Designing a minibinder against a HicB family antitoxin

A phenylalanine on one of the target's strands is the landmark of this site, with a pair of basic residues on neighbouring strands and a helical surface alongside. The target is a type II toxin-antitoxin system HicB family antitoxin from Oscillospiraceae, possibly just one domain of it, and the binder is a helical protein of 63 residues. All structures here are computed, as is every judgment of whether binding rises, falls or holds.

Target sequence: MIYSYPGCFFQRPDGKYCVVFSDLNNLAAFGSSFDQALANAVNLLAGYIYNLIMKKERIPEPSDIQTLRPYVGDGYSRAFFQTVNVDVDEYAKYYYNSKTEATVTLPRWLEEYARREQIDISAVIQAYLTERYNKQHTVG

Starting binder: SFSEEELRELAERLVSPDTTPEELFEIYDIMREMSLEELFRLGDLAEEAAEATGYSPFWGFFQ

Co-folded model of the target and the binder:
Amino acid sequence: MIYSYPGCFFQRPDGKYCVVFSDLNNLAAFGSSFDQALANAVNLLAGYIYNLIMKKERIPEPSDIQTLRPYVGDGYSRAFFQTVNVDVDEYAKYYYNSKTEATVTLPRWLEEYARREQIDISAVIQAYLTERYNKQHTVG
Amino acid sequence: SFSEEELRELAERLVSPDTTPEELFEIYDIMREMSLEELFRLGDLAEEAAEATGYSPFWGFFQ
Repeated sequence: MIYSYPGCFFQRPDGKYCVVFSDLNNLAAFGSSFDQALANAVNLLAGYIYNLIMKKERIPEPSDIQTLRPYVGDGYSRAFFQTVNVDVDEYAKYYYNSKTEATVTLPRWLEEYARREQIDISAVIQAYLTERYNKQHTVG
Repeated sequence: SFSEEELRELAERLVSPDTTPEELFEIYDIMREMSLEELFRLGDLAEEAAEATGYSPFWGFFQ
């Protein structure tokens, strides 16, 4: 699922950036360059929205970027708004990359078959779920 | 406001591969209270910490 929010990019004279999402209670990312700050902002936004979804919390509505005015604070050379787009489902695998456990219950004959054939049940489940996920998230 | 030592501790946690997703979100909540000056200082310290470990996420990775 794609989410889009305007980010305010604050540039320091040395070329470093901070990105602030005012719609997300000033959620912020930083980077040593525009490209790094944008990449970090994408990852941060994706993880933040994903966490709201998992907690079943309200997802703030994005502001219309055309109505926003850049804030220029003390000592920073300029600020501008740019829309940041994220596919939260694609970034979820980075958020939960660590392994977790699930309990499965199998009919005895199937468990015995898997054991006799030395089938790794976890690997089978992971392969199927990954294939199903990829079919649902194929870029067109 | 945040002290230099507080910012350094947060920066080291931001770039650690061992930091849990829950801990990352706690740090993000703290960052929302920072001034722009503090955010830039945090970014500088995070870059320093990443160089020291050879791990380079200047970003809000949540893994």

Each variant is made from, and compared with, the best design so far, called the parent sequence. Replacements are always in the binder.

1. Pro21 to Phe alters a helix 2 residue with no steady target contact. The variant is predicted to bind less tightly than the parent sequence. It has no reliable pose, and since the proline has no contact to lose, the cost may lie in the binder's own fold.

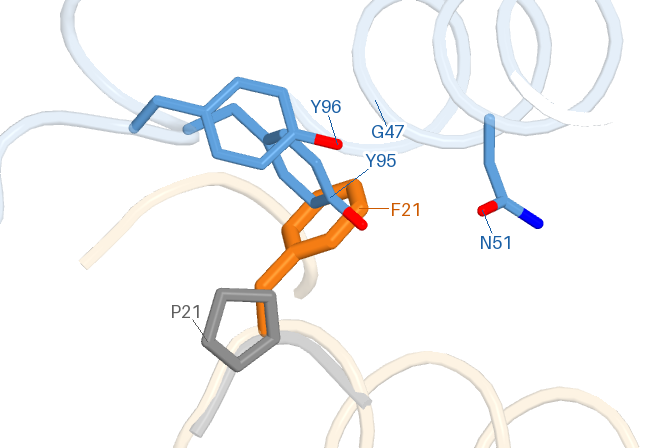
Pro21 to Phe, overlaid on the parent pose near target Gly47, Asn51, Tyr95 and Tyr96, with the old side chain gray, the new one orange and target residues blue. These views use one predicted model apiece and draw its polar contacts as dashes; the text goes by what most predictions agree on, which may be fewer bonds.

2. Met31 to Trp replaces a helix 2 side chain resting on target Phe30. The variant behaves as a compromised binder in the prediction. Its placement is uncertain; a rigid indole probably fits poorly where flexible methionine can mould itself to the ring.

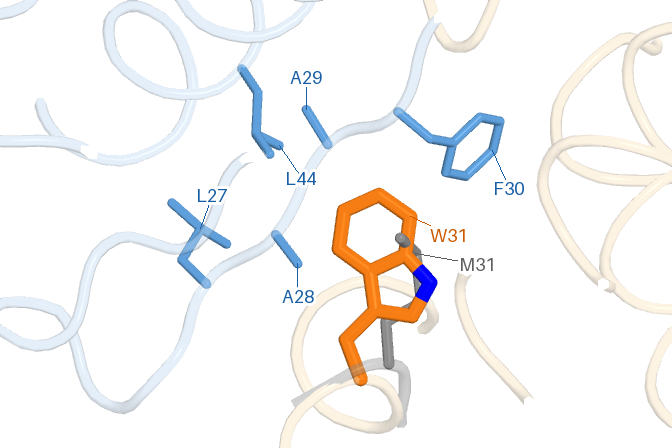
Met31 to Trp, overlaid on the parent pose by target Leu27, Ala28, Phe30 and Leu44.

3. Met31 to Arg comes with Leu42 to Pro in helix 3, and both original residues pack against target Phe30. Modelling indicates impaired binding. No dependable pose emerges. A charge in a hydrophobic contact and a proline within a helix are both plausible causes, and they cannot be separated here.

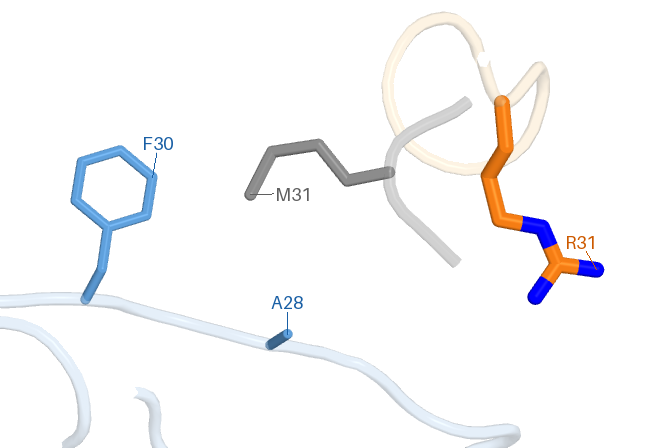
Met31 to Arg, overlaid on the parent pose by target Ala28 and Phe30.

4. Glu47 to Asp shortens a helix 3 residue that forms a salt bridge with target Lys16 and a hydrogen bond with target Ser32. Predicted affinity goes up sharply. Aspartate keeps both interactions, and binder Arg32 gains a hydrogen bond to the backbone of target Asn25. The shorter side chain may hold the same partners with less freedom to lose. Asp47 is carried forward.

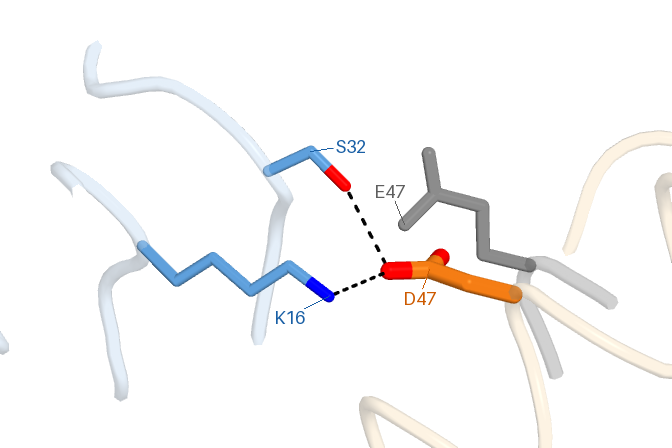
Glu47 to Asp, with target Lys16 and Ser32.

5. Gln63 to Asn changes the last residue, which has no lasting target contact in the current parent sequence. Carrying it, the binder forms a much weaker predicted interaction. Asparagine also finds no partner, and binder Asp47 loses its hydrogen bond to target Ser32. The local contacts do not explain so large an effect.

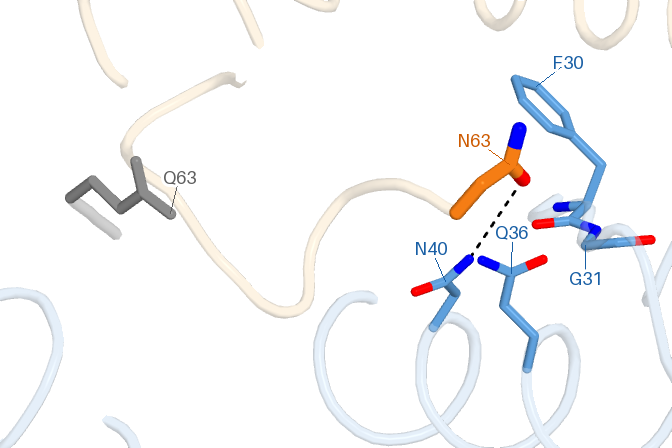
Gln63 to Asn, with the parent overlaid on the new pose, near target Phe30, Gln36 and Asn40.

6. Trp59 to Phe trims an aromatic residue in the C-terminal loop that lies against target Asn43. Computed binding is much weaker. The variant has no trustworthy pose, suggesting that in this version of the loop the smaller ring cannot stand in for the indole.

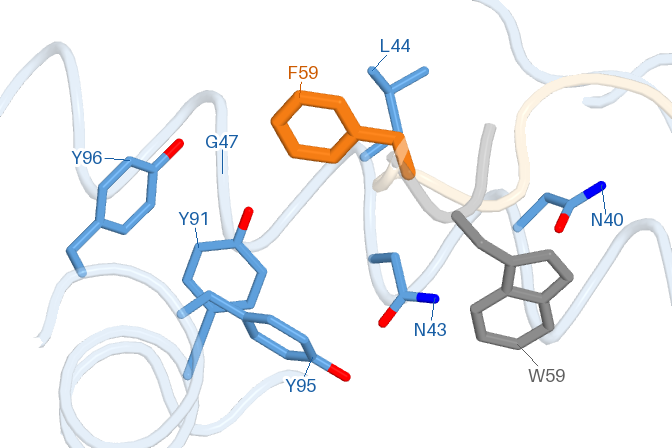
Trp59 to Phe, with target Asn43, Leu44, Gly47 and Tyr91.

7. Leu36 to Tyr is paired with Pro57 to Gln. The leucine, in helix 3, nestles against target Phe10, Cys18 and Tyr76, while the loop proline only grazes target Asn40. The complex is predicted to be far less tight, and its geometry is unresolved. Tyrosine may crowd the leucine's patch, or losing proline may loosen the loop.

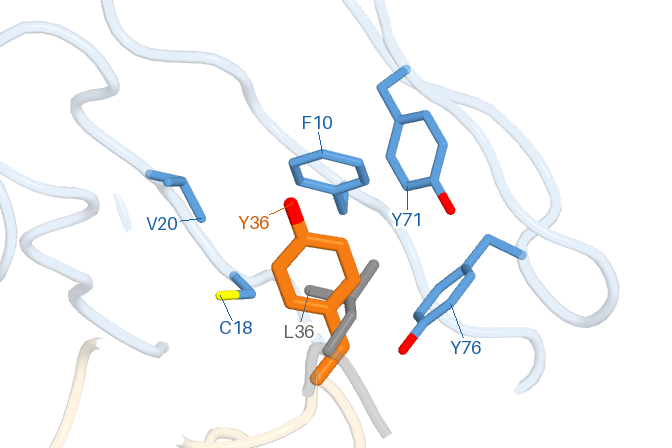
Leu36 to Tyr, with target Phe10, Cys18 and Tyr76.

8. Arg32 to Asn removes a helix 2 side chain that packs on target Leu27 and Tyr48 and hydrogen bonds to Tyr48 and the backbone of Leu24 and Asn25. The variant behaves as a severely compromised binder in the model. It cannot be placed with confidence. Asparagine is polar but probably too short to span these partners.

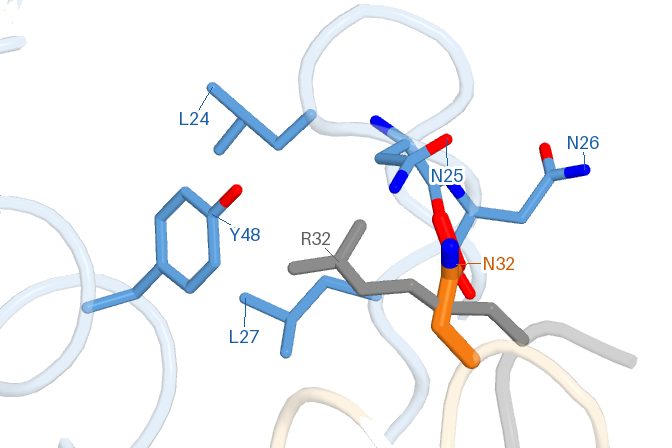
Arg32 to Asn, with target Leu24, Asn25, Leu27 and Tyr48.

9. Gly43 to Ala adds a methyl group where helix 3 just brushes target Phe30. The prediction is greatly impaired binding, with no settled pose. Alanine usually stabilizes a helix relative to glycine, so the likely trouble is a lack of room beside the target's ring.

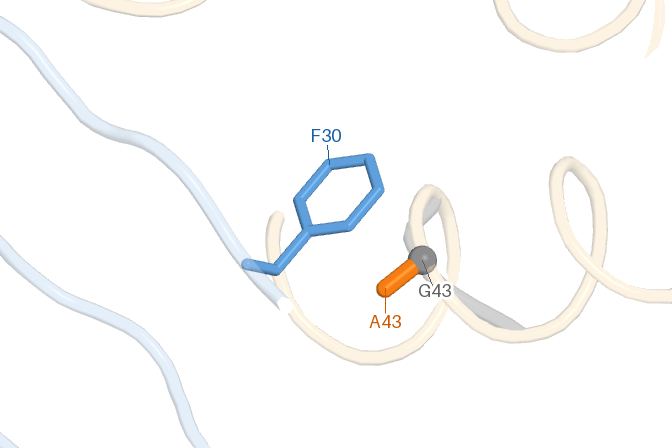
Gly43 to Ala, overlaid on the parent pose by target Phe30.

10. Phe61 to Arg replaces a loop residue that packs against target Gly47. Predicted affinity goes up. Arginine makes no steady contact, binder Arg32 loses its hydrogen bonds to the backbone of target Leu24 and Asn25, and binder Phe62 leaves target Tyr91. These losses do not explain a gain, though a charged side chain may suit a solvent-facing position. Arg61 joins Asp47 in the parent sequence.

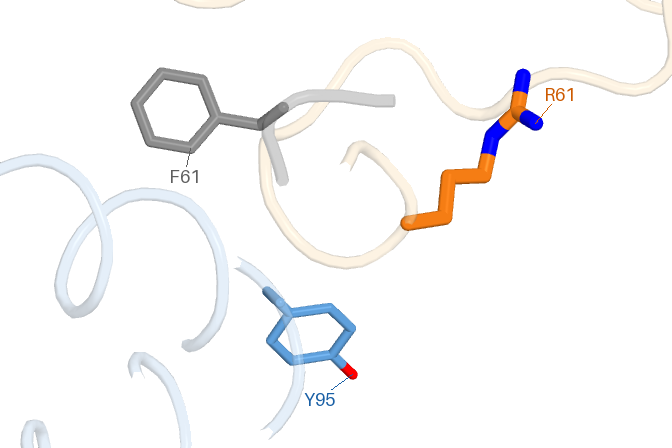
Phe61 to Arg, with the parent overlaid on the new pose, near target Tyr95.

11. Gly43 to Val puts a branched side chain at the glycine that skims target Phe30. With it, the modelled interaction is far weaker than that of the parent sequence. As with alanine, no reliable pose appears, supporting the idea that this close approach leaves no space for a side chain.

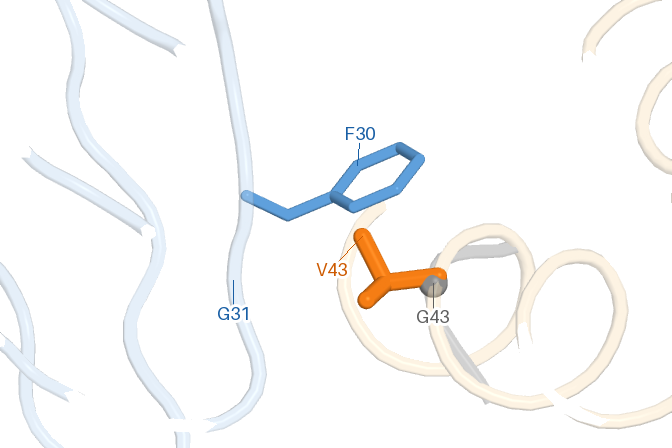
Gly43 to Val, overlaid on the parent pose by target Phe30 and Gly31.

12. Glu37 to Lys reverses the charge of a helix 3 residue in marginal contact with target Tyr76. Predicted binding is much weaker. Lysine has no steady partner. So small a contact change explains little, but extra positive charge may be unwelcome on a helix that faces target Arg12 and Lys16.

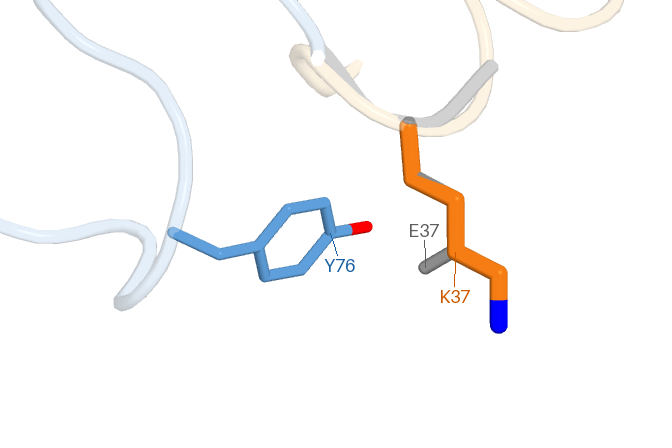
Glu37 to Lys, with target Tyr76.

13. Leu36 to Gln changes, this time alone, the residue seated on target Phe10, Cys18 and Tyr76. The complex is expected to be far less tight, and no convincing pose is found. Glutamine is of similar size, but burying its amide in this largely nonpolar patch probably costs hydrogen bonds to water.

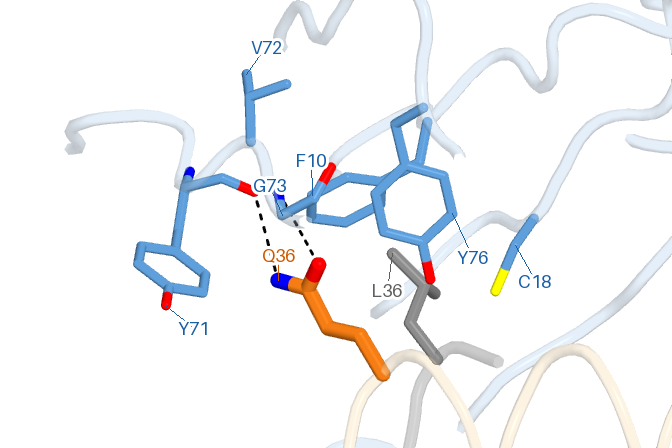
Leu36 to Gln, with target Phe10, Cys18 and Tyr76.

14. Arg32 to Ser shortens a residue that now packs along target Asn25, Asn26, Leu27 and Tyr48 and hydrogen bonds to Tyr48. The variant is modelled as a much poorer binder. Serine reaches only Asn25. Binder Tyr28, Asp29 and Leu39 pick up contacts, but Ala46 leaves target Phe30 and Asp47 loses target Ser32, suggesting that the long arginine helps seat the whole binder.

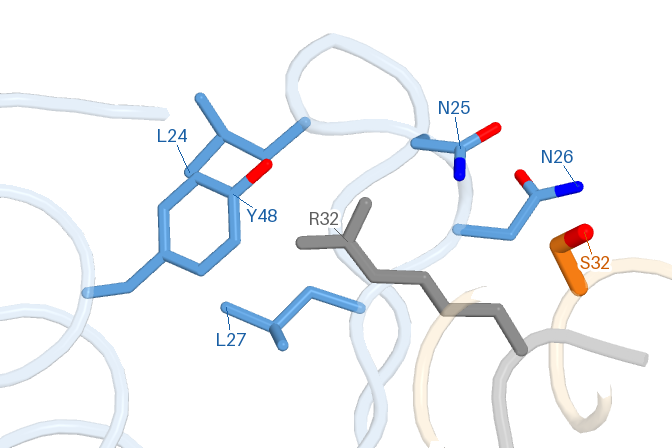
Arg32 to Ser, with target Asn25, Asn26, Leu27 and Tyr48.

15. Arg32 to Gly removes that side chain, with its reach from target Asn25 to Tyr48, altogether. Modelling gives strongly impaired binding. Glycine scarcely meets Asn25 and Asn26, and despite new packing by binder Tyr28, Met31 and Leu39, the same Ala46 and Asp47 contacts disappear. Lack of reach is the likely common cause for asparagine, serine and glycine.

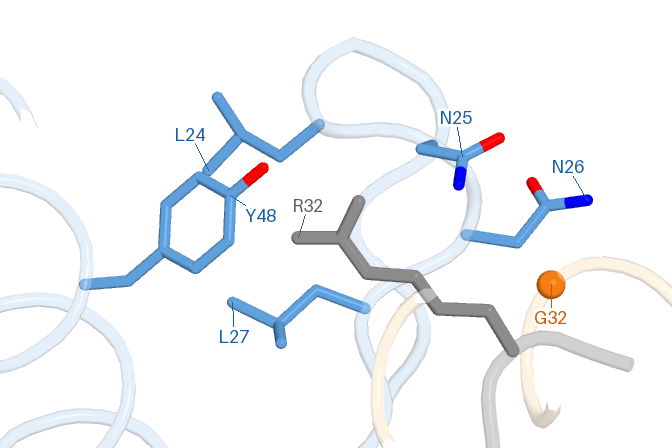
Arg32 to Gly, with target Asn25, Asn26, Leu27 and Tyr48.

16. Asp47 to Glu restores the starting residue at the position that engages target Lys16 and Ser32. Predicted affinity drops steeply. The salt bridge survives and binder Leu39 gains target Cys18, but the Ser32 hydrogen bond goes. Glutamate makes that bond in the starting design, so the preference for aspartate in both backgrounds probably reflects a better fit overall, beyond any one bond.

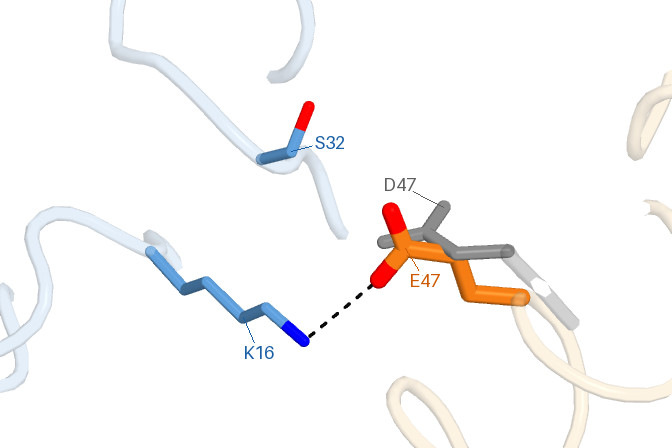
Asp47 to Glu, with target Lys16 and Ser32.

17. Gly60 to Glu adds a charged side chain to a loop residue lightly touching target Asn43 and Tyr95. The variant forms a far weaker computed interaction. Glutamate only brushes target Gln36 and Asn40. Binder Tyr28 and Phe62 gain packing, while Arg32 loses its packing on target Leu27 and Tyr48, and Leu42 leaves target Phe30. The loop may need a backbone shape that glycine adopts more easily.

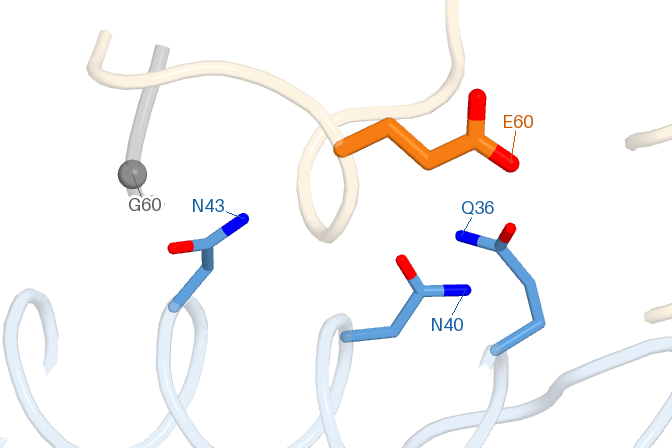
Gly60 to Glu, with the parent overlaid on the new pose, near target Gln36, Asn40 and Asn43.

18. Trp59 to Phe is combined with Phe62 to Leu. The tryptophan now packs on target Leu44, Gly47 and Tyr96, while Phe62 has no steady contact. Predicted binding is stronger. Phe59 keeps Leu44 and Gly47 and trades Tyr96 for Tyr91, Leu62 stays free, and the backbone of binder Phe58 gains a hydrogen bond to target Asn43. The loop may sit better this way, but neither replacement can take the credit alone. Phe59 fares badly in variant 6, without Arg61 and Leu62, so context appears to matter. Both replacements are kept.

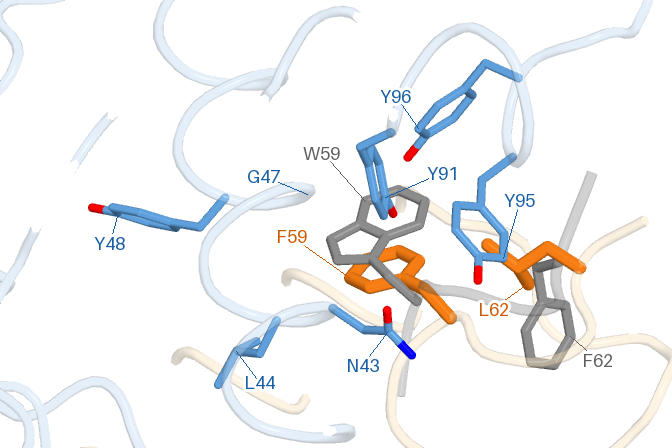
Trp59 to Phe and Phe62 to Leu, with target Asn43, Leu44, Gly47, Tyr91 and Tyr96.

The best design overall is variant 18, carrying Asp47, Phe59, Arg61 and Leu62. It is predicted to bind far better than the starting binder, with a confidently modelled interface.

Final binder: SFSEEELRELAERLVSPDTTPEELFEIYDIMREMSLEELFRLGDLADEAAEATGYSPFFGRLQ

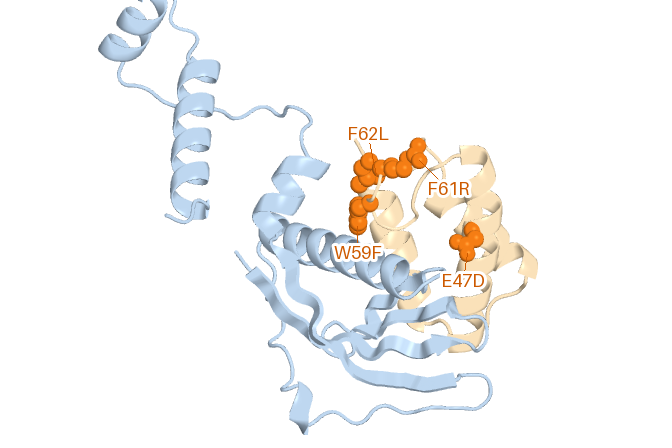
The final complex, with the target pale blue, the binder pale orange and side chains that differ from the start as orange spheres.

For this target, the predictions favor surrounding its Phe30 with nonpolar binder residues, including Met31, Leu42 and Ala46, with glycine at 43 apparently leaving room. The patch of target Phe10, Cys18 and Tyr76 takes binder Leu36 and Phe40. Target Arg12 and Lys16 pair with the acids at binder 44 and 47, and aspartate is preferred at 47. Binder position 32 favors a long arginine reaching target Tyr48. The helical surface around target Leu44 and Gly47 is covered by the binder's aromatic Phe25, Tyr28, Phe58 and Phe59, although 25, 28 and 58, like 40, 44 and 46, are never varied here.

The predictions argue against extra bulk at binder 31 or 43, a polar residue at 36, a short one at 32, lysine at 37 and glutamate at 60. They also favor keeping Pro21 and Gln63, despite their lack of steady contacts, and judging replacements in the C-terminal loop together with their neighbours.